Mutating a nanobody against a Bacillaceae helix-turn-helix protein

The target was a protein from Bacillaceae containing a cro/C1-type helix-turn-helix domain. Its site spanned helices and adjoining loops, combining nonpolar side chains with a few charged ones. All structures and outcomes here were computed rather than measured, and remain unverified predictions.

Target sequence: MSSKLTEFGRMTRKLRVEHDEYLKDMAGHLGVTPAYLSAVERGQRNAPYEWVGLLQIAYGLTHDVAERLKQALAESRAYAKLDISHLSAGDRRFMELIAERLQSFDEEER

Starting nanobody: QVQLQESGGGLVQPGGSLRLSCAASGSISSVNLMGWYRQTPGNQRELVATISGGGRTLYADSLKGRFTISRENAENTVYLQMNSLKPEDTAIYYCKYSELDRSDDLLHYWGQGTQVTVSS

Predicted structure:
């Protein structure tokens, strides 16, 4: 089962299609590898908020689109932060199971 | 593991020029991004310009072609040439370096900041 794209990842993929760019091109704008960018898009790694500014400049985003992108990234970061702080009993061995369980709680979003 | 040394700030009259530099030292990854941000009191840092190890550049629209970022890879040094400076350009300018390390962790480093003051 492949990981589901985050809302951030759906937006970045749409930007690449709209601008006739590939994953590697966007990764270049961000100073990362294509593999790293793909992992962020699938919620497997976090991204700094500075990426919103980089993407806004690289793709000429309007204020409204940039705000939606920032919100999508904030939702991903808030999910990961809430996940850690709520379950920070200190045991790293639980993280894989807990992440799967928390993704189930979020499945209302389609 | 990475240290940043900024220089080149100072006081300049409107219409003048400054050249900022930022040297990154230590264990430097081949996958990296260097750039400049600036900040005025009470506001968030805003992007000015970036340049990748491969030379890909981005510039904030507000610069209107007045600033040029360049890079000397042999010394891992980034430069910001700032021309036609305006009082609105007064800010603390921060060098930023980010990289993917061998474990594919994204690491971020910020310089201490250098003051640029454009005074009429």
């Amino acid at each position: 089962m492949s990981s589901k794209l985050t809302e951030f990842g759906r937006m970045t993929r749409k930007l690449r299609v709209e601008h006739d760019e590939y994953l590697k091109d966007m990764a270049g704008h961000l100073g990362v590898t294509p593999a790293y960018l793909s992992a962020v898009e699938r919620g497997q790694r976090n991204a700094p908020y500075e990426w919103v500014g980089l993407l806004q400049i690289a793709y000429g985003l309007t204020h409204d689109v940039a705000e939606r992108l920032k919100q999508a990234l904030a939702e991903s970061r808030a999910y990961a932060k809430l996940d850690i702080s709520h379950l920070s009993a200190g045991d790293r061995r639980f993280m894989e199971l807990i992440a799967e369980r928390l993704q189930s709680f979020d499945e209302e979003e389609r | 593991q990475v240290q940043l040394q900024e220089s080149g700030g100072g006081l300049v009259q409107p219409g003048g020029s400054l050249r900022l530099s930022c040297a990154a030292s230590g264990s430097i990854s081949s996958v990296n991004l260097m750039g400049w941000y600036r900040q005025t009191p009470g506001n968030q840092r805003e992007l000015v310009a970036t340049i990748s190890g491969g030379g890909r550049t981005l510039y904030a629209d507000s610069l209107k072609g007045r600033f040029t970022i360049s890079r000397e890879n042999a010394e891992n040094t980034v430069y910001l040439q700032m021309n036609s400076l305006k009082p609105e350009d007064t800010a603390i300018y921060y060098c930023k370096y980010s990289e993917l390390d061998r474990s594919d962790d994204l690491l971020h480093y910020w310089g201490q900041g250098t003051q640029v003051t454009v005074s009429s």

Residues are numbered sequentially along each chain, not by an antibody scheme. The binder initially touched the target with all three of its variable loops, CDR1, CDR2 and CDR3, and with part of its framework. Each step was compared with the parent, the best design up to that point.

Following the mutation of binder glutamate 99 to glutamine, the complex was predicted to be more stable. Neither side chain at this CDR3 position touched the target steadily. Elsewhere, binder Leu58 lost contact with target Ile57, and binder Lys96 lost its salt bridge to target Glu50. Removing a negative charge may have helped, but the contacts did not explain the gain. Gln99 was carried forward.

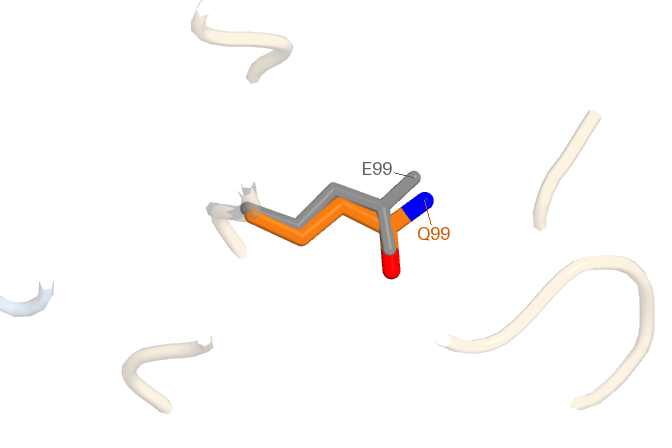
Glutamate 99 to glutamine, with the old binder laid onto the new pose and no target residue close enough to draw; in close-ups, old side chains are gray, new ones orange and target residues blue. Throughout, dashed lines are the polar contacts of just the one model drawn; the description keeps to bonds found in a majority of the models.

With binder valine 31 changed to aspartate, the predicted affinity fell sharply. In CDR1, valine had rested against target Val32 and Thr33, whereas the variant could not be placed reliably. Burying a carboxylate there would probably mean giving up its water without finding a compensating charge.

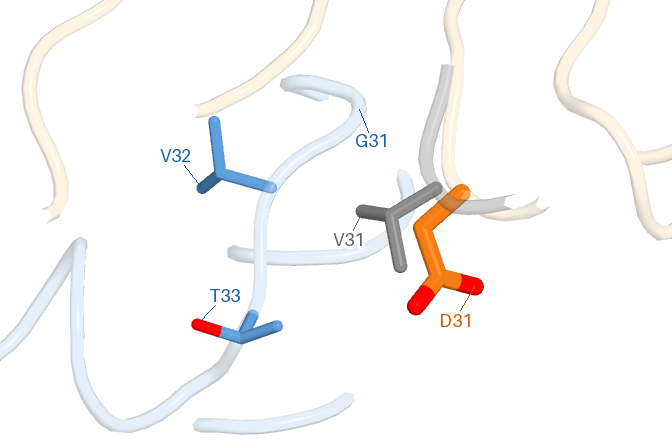
Valine 31 to aspartate, overlaid on the parent's pose beside target Gly31, Val32 and Thr33.

With the mutation of binder leucine 58 to isoleucine in place, modelled binding fell. This CDR2 leucine had nestled against target His29, Leu54 and Ala58, while isoleucine reached only Ile57. The Lys96 salt bridge returned without making up the loss. Isoleucine is the same size as leucine but branches nearer the backbone, so shape seemed to matter here.

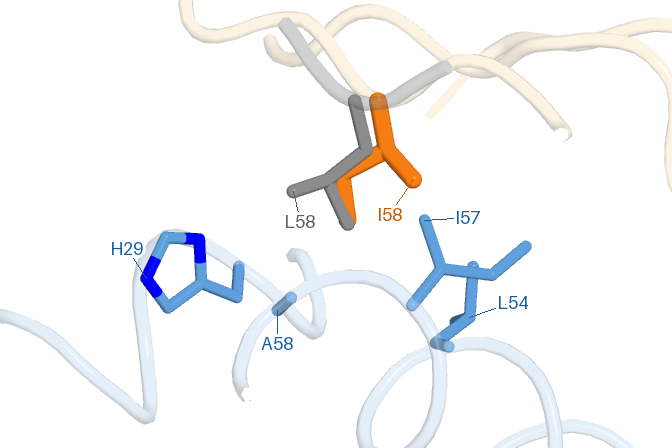
Leucine 58 to isoleucine, with target His29, Leu54, Ile57 and Ala58.

Relative to the parent, a binder combining leucine 106 to glutamine with histidine 108 to lysine was predicted to bind far worse. In CDR3, Leu106 had sat among target Val32, Tyr36, Pro48 and Trp51, and His108 had leaned on Pro48. No dependable pose emerged. A polar amide would plausibly suit that hydrophobic cluster poorly, although the two mutations could not be judged separately.

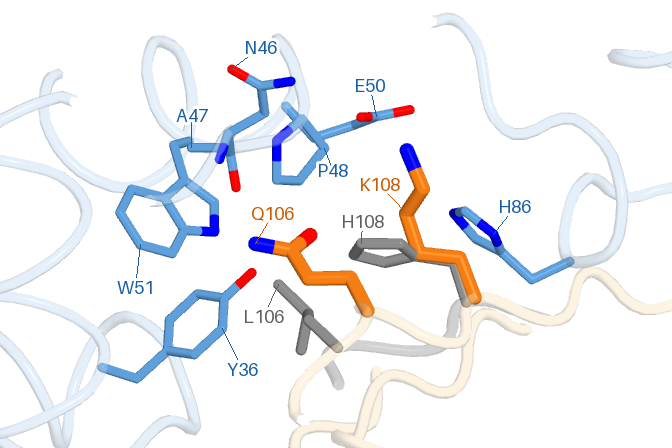
Leucine 106 to glutamine and histidine 108 to lysine, overlaid on the parent's pose near target Tyr36, Pro48, Glu50 and Trp51.

In terms of predicted binding, binder leucine 58 to valine was a large setback. The fit against target His29, Leu54 and Ala58 gave way to an uncertain pose. Valine branches early, like isoleucine, and is a carbon smaller, so it probably filled leucine's space even less well.

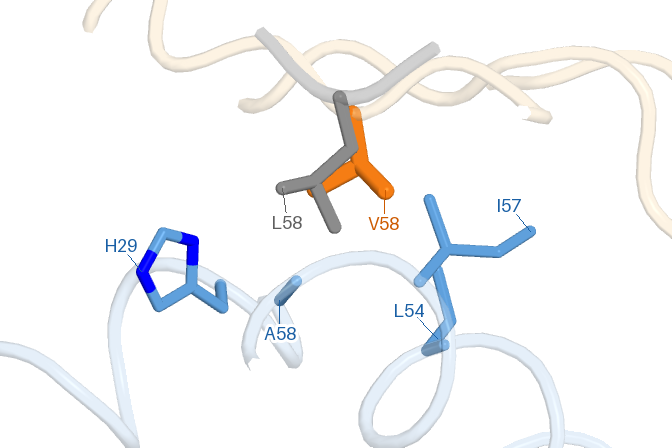
Leucine 58 to valine, with target His29, Leu54, Ile57 and Ala58.

After binder leucine 106 was mutated to tryptophan, the computed complex was much less stable. The variant had no convincing placement, even though the side chain remained hydrophobic. The space between target Val32, Tyr36, Pro48 and Trp51 was probably too tight for a rigid indole ring.

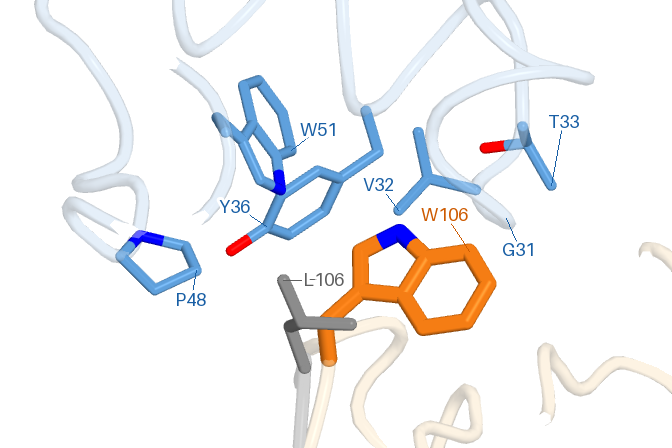
Leucine 106 to tryptophan, overlaid on the parent's pose near target Val32, Tyr36, Pro48 and Trp51.

With binder tyrosine 59 changed to leucine, the expected affinity rose. Both side chains at this CDR2 position only grazed target Ile57, so the contacts offered no explanation, and the effect may have been indirect. Leu59 joined Gln99 in the parent.

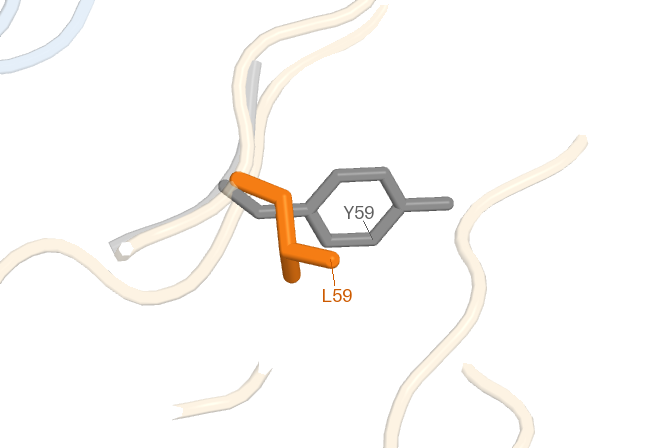
Tyrosine 59 to leucine, with no target residue close enough to draw.

With the mutation of binder leucine 58 to arginine in place, predicted binding dropped steeply. Leucine's contacts with target His29, Leu54 and Ala58 were replaced by no trustworthy arrangement. A long, charged side chain was presumably a poor match for this largely nonpolar patch.

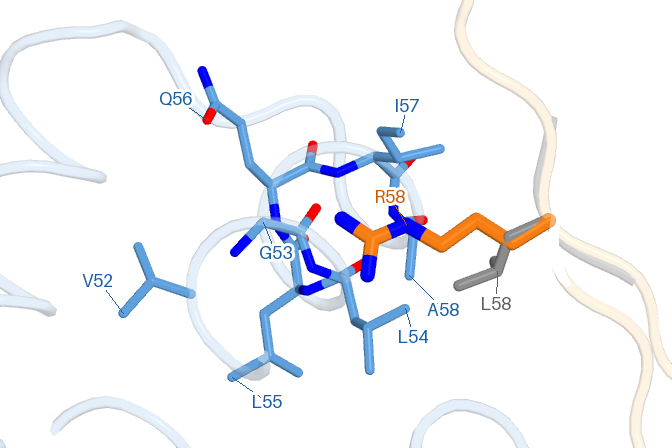
Leucine 58 to arginine, overlaid on the parent's pose near target Leu54, Ile57 and Ala58.

Compared with the parent, a binder carrying arginine 56 to isoleucine and aspartate 104 to asparagine was expected to bind much worse. In the parent, Arg56 of CDR2 formed a salt bridge with target Asp25 and lay against Gly28, while Asp104 of CDR3 made a backbone hydrogen bond to target Arg45. The variant's pose was unresolved. Isoleucine cannot pair with an acid, which offered a likely reason, but this step did not separate the mutations.

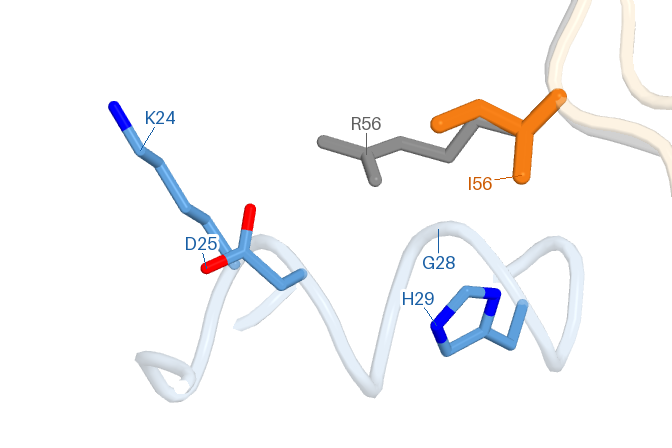
Arginine 56 to isoleucine, overlaid on the parent's pose near target Lys24, Asp25, Gly28 and His29.

For modelled binding, pairing binder serine 103 to leucine with aspartate 105 to asparagine was neither a clear gain nor a clear loss. Position 103 in CDR3 only brushed target Arg45, before and after. Asp105 had formed a salt bridge with that arginine, but neutral asparagine made only faint contact. Either the bridge was worth little or the leucine offset its loss. The parent was retained.

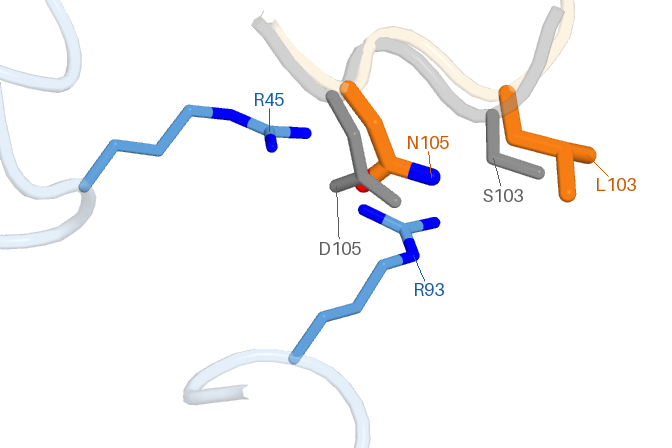
Aspartate 105 to asparagine and serine 103 to leucine, with target Arg45 and Arg93.

Following binder arginine 56 to asparagine, the modelled complex was less stable. The shorter, uncharged side chain lost the salt bridge to target Asp25 and only skimmed Gly28 and His29. Because this mutation stood alone, it supported the idea that arginine's reach and charge were useful here.

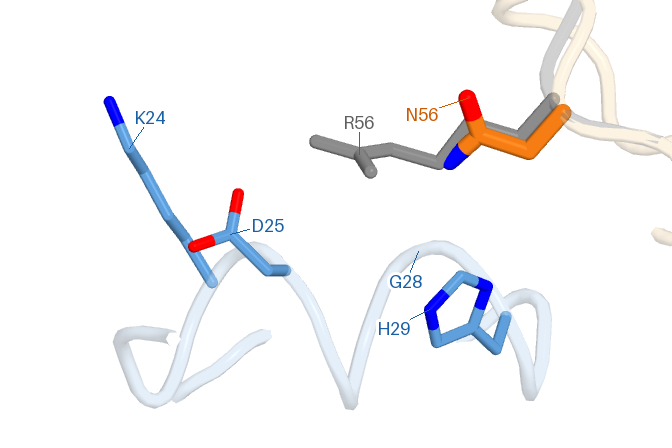
Arginine 56 to asparagine, with target Lys24, Asp25, Gly28 and His29.

With binder valine 31 changed to threonine and aspartate 104 to glycine, the computed affinity fell a long way. Valine had contacted target Val32 and Thr33, and Asp104 had hydrogen bonded to Arg45, but the variant could not be positioned with confidence. Threonine replaces one of valine's methyl groups with a polar hydroxyl, and glycine can loosen a loop. Either or both could have been responsible.

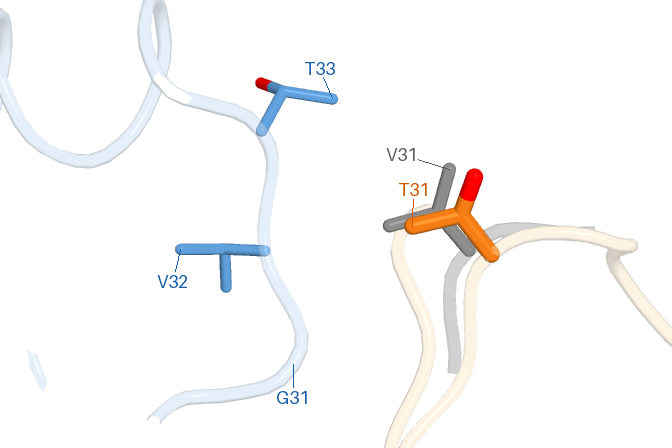
Valine 31 to threonine, overlaid on the parent's pose beside target Gly31, Val32 and Thr33.

With binder serine 103 to leucine and aspartate 104 to asparagine in place, predicted binding rose. Leu103 remained only marginally in touch with target Arg45. Asn104 kept the backbone hydrogen bond, which needs no side-chain charge, and also settled against that arginine. Both mutations entered the parent, and neither could take sole credit. The result did suggest that isoleucine at 56 had caused the earlier loss in the pair containing Asn104.

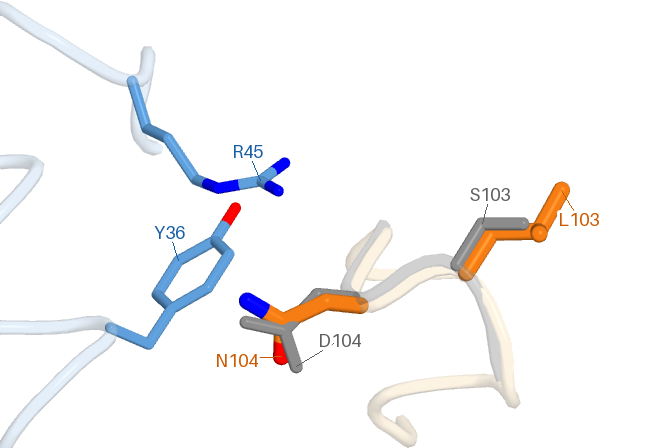
Aspartate 104 to asparagine and serine 103 to leucine, with target Tyr36 and Arg45.

Relative to this parent, the binder with histidine 108 mutated to glycine was predicted to bind better. Histidine's contact with target Pro48 disappeared, and glycine made no lasting contact of its own, but binder Lys96 regained its salt bridge to target Glu50. Removing the ring may have let CDR3 settle more favorably. Gly108 was carried forward.

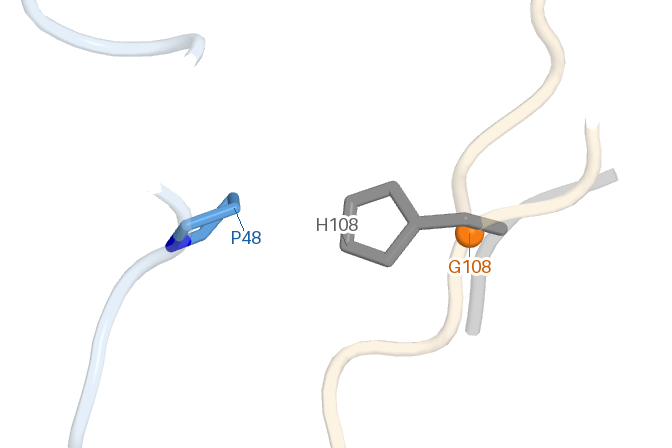
Histidine 108 to glycine, with target Pro48.

In terms of expected binding, binder lysine 96 to leucine was a major loss. Leucine could not replace this CDR3 residue's salt bridge to target Glu50, and no reliable pose was found. Earlier parents had managed without a steady bridge, so the damage may also have come from putting a nonpolar group beside the acid or from disturbing the base of the loop.

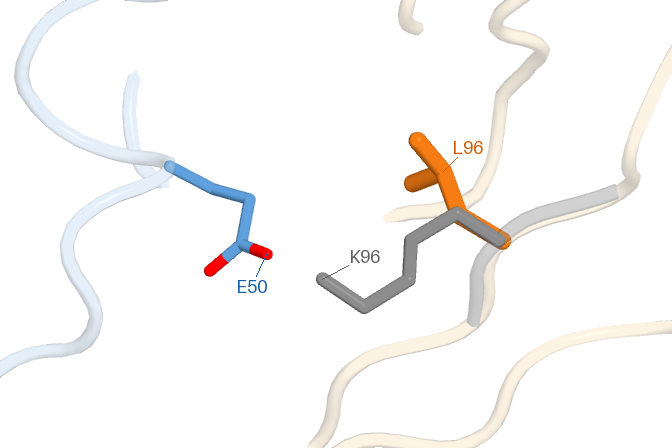
Lysine 96 to leucine, overlaid on the parent's pose beside target Glu50.

After binder asparagine 32 was mutated to lysine, the complex was predicted to be less stable. Both side chains at this CDR1 position made only glancing contact with target Gly31, and neighboring binder Leu33 actually gained a contact with target Leu30. The contacts left the decline unexplained.

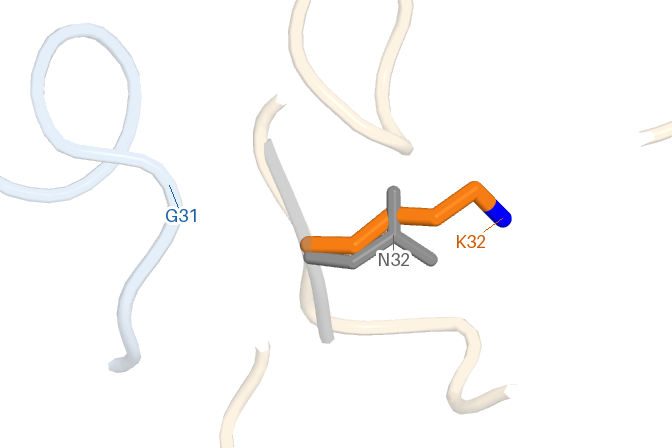
Asparagine 32 to lysine, with target Gly31.

With binder leucine 58 changed to isoleucine and asparagine 104 to arginine, the modelled affinity plunged. The parent's packing on target His29, Leu54 and Ala58 and its hydrogen bond to Arg45 gave way to an undetermined pose. Isoleucine alone had done less harm in an earlier parent, so arginine may have added to the damage through its bulk or by repelling target Arg45.

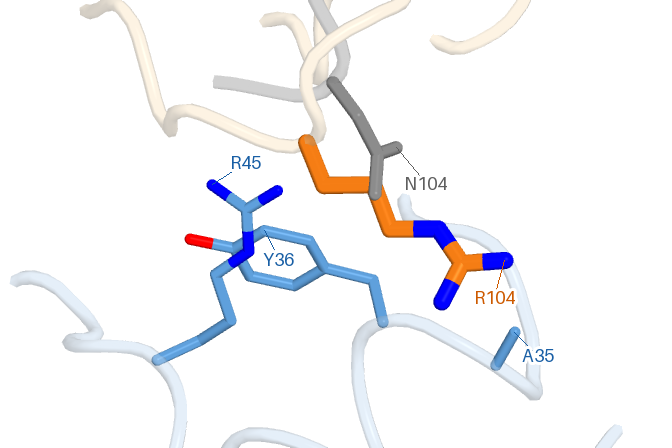
Asparagine 104 to arginine, overlaid on the parent's pose near target Ala35, Tyr36 and Arg45.

With the mutation of binder leucine 59 to isoleucine in place, computed binding stayed about level. Each side chain made only slight contact with target Ile57, which probably explained why branching mattered so much less here than at position 58. The parent kept Leu59.

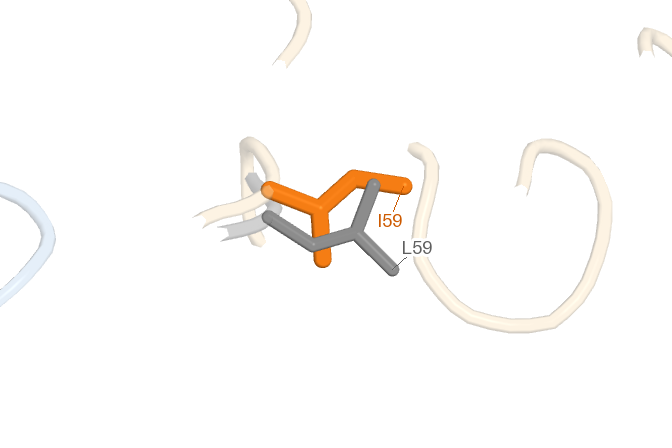
Leucine 59 to isoleucine, with no target residue close enough to draw.

Against the parent, the binder with asparagine 104 mutated to tryptophan was predicted to bind far worse. Asparagine had made the backbone hydrogen bond to target Arg45, but the variant had no credible pose. A backbone bond still depends on the loop's shape and position, which the large ring probably disrupted.

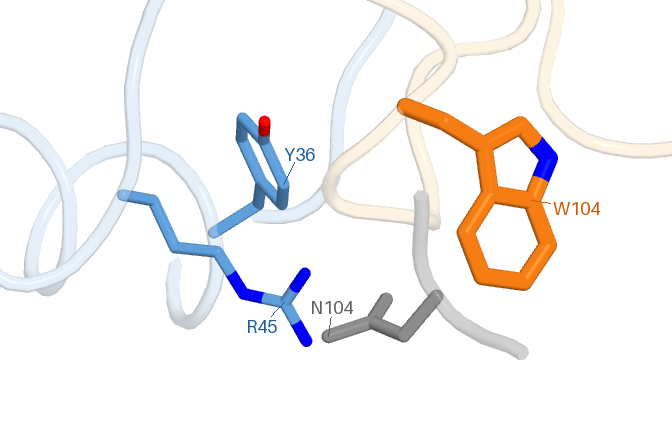
Asparagine 104 to tryptophan, overlaid on the parent's pose near target Tyr36 and Arg45.

The best design overall therefore carried Leu59, Gln99, Leu103, Asn104 and Gly108. It had a confidently modelled interface and was predicted to bind far better than the starting nanobody.

Final nanobody: QVQLQESGGGLVQPGGSLRLSCAASGSISSVNLMGWYRQTPGNQRELVATISGGGRTLLADSLKGRFTISRENAENTVYLQMNSLKPEDTAIYYCKYSQLDRLNDLLGYWGQGTQVTVSS

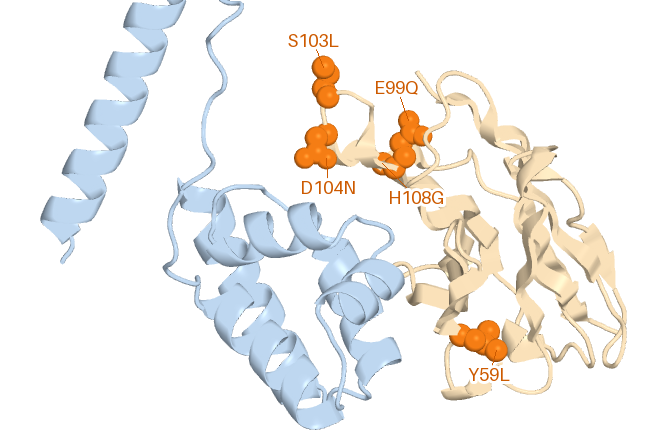
The whole final complex, with the target pale blue, the binder pale orange and side chains that differ from the start as orange spheres.

For this target, the predictions favored well-fitted aliphatic side chains at the heart of the interface: binder Val31 on target Val32 and Thr33, binder Leu58 on target His29, Leu54 and Ala58, and binder Leu106 among target Val32, Tyr36, Pro48 and Trp51. Every replacement tried at these positions, alone or paired, fared worse. Binder Leu33, Tyr37, Leu47, Thr50, Leu100 and Trp110 also lay against the target, but were not tested.

Around that core, the predictions favored positive charges at binder 56 and 96, facing target Asp25 and Glu50, and a compact polar residue at 104, hydrogen bonded through the backbone to target Arg45. The case for binder Asp105 was less certain. They disfavored aspartate at 31, lysine at 32, early branching or charge at 58, and bulky side chains at 104 or 106. The predicted gains came largely from the margins, with glutamine at 99, an aliphatic residue at 59, glycine at 108 and the pairing of Leu103 with Asn104, while the hydrophobic core was left intact.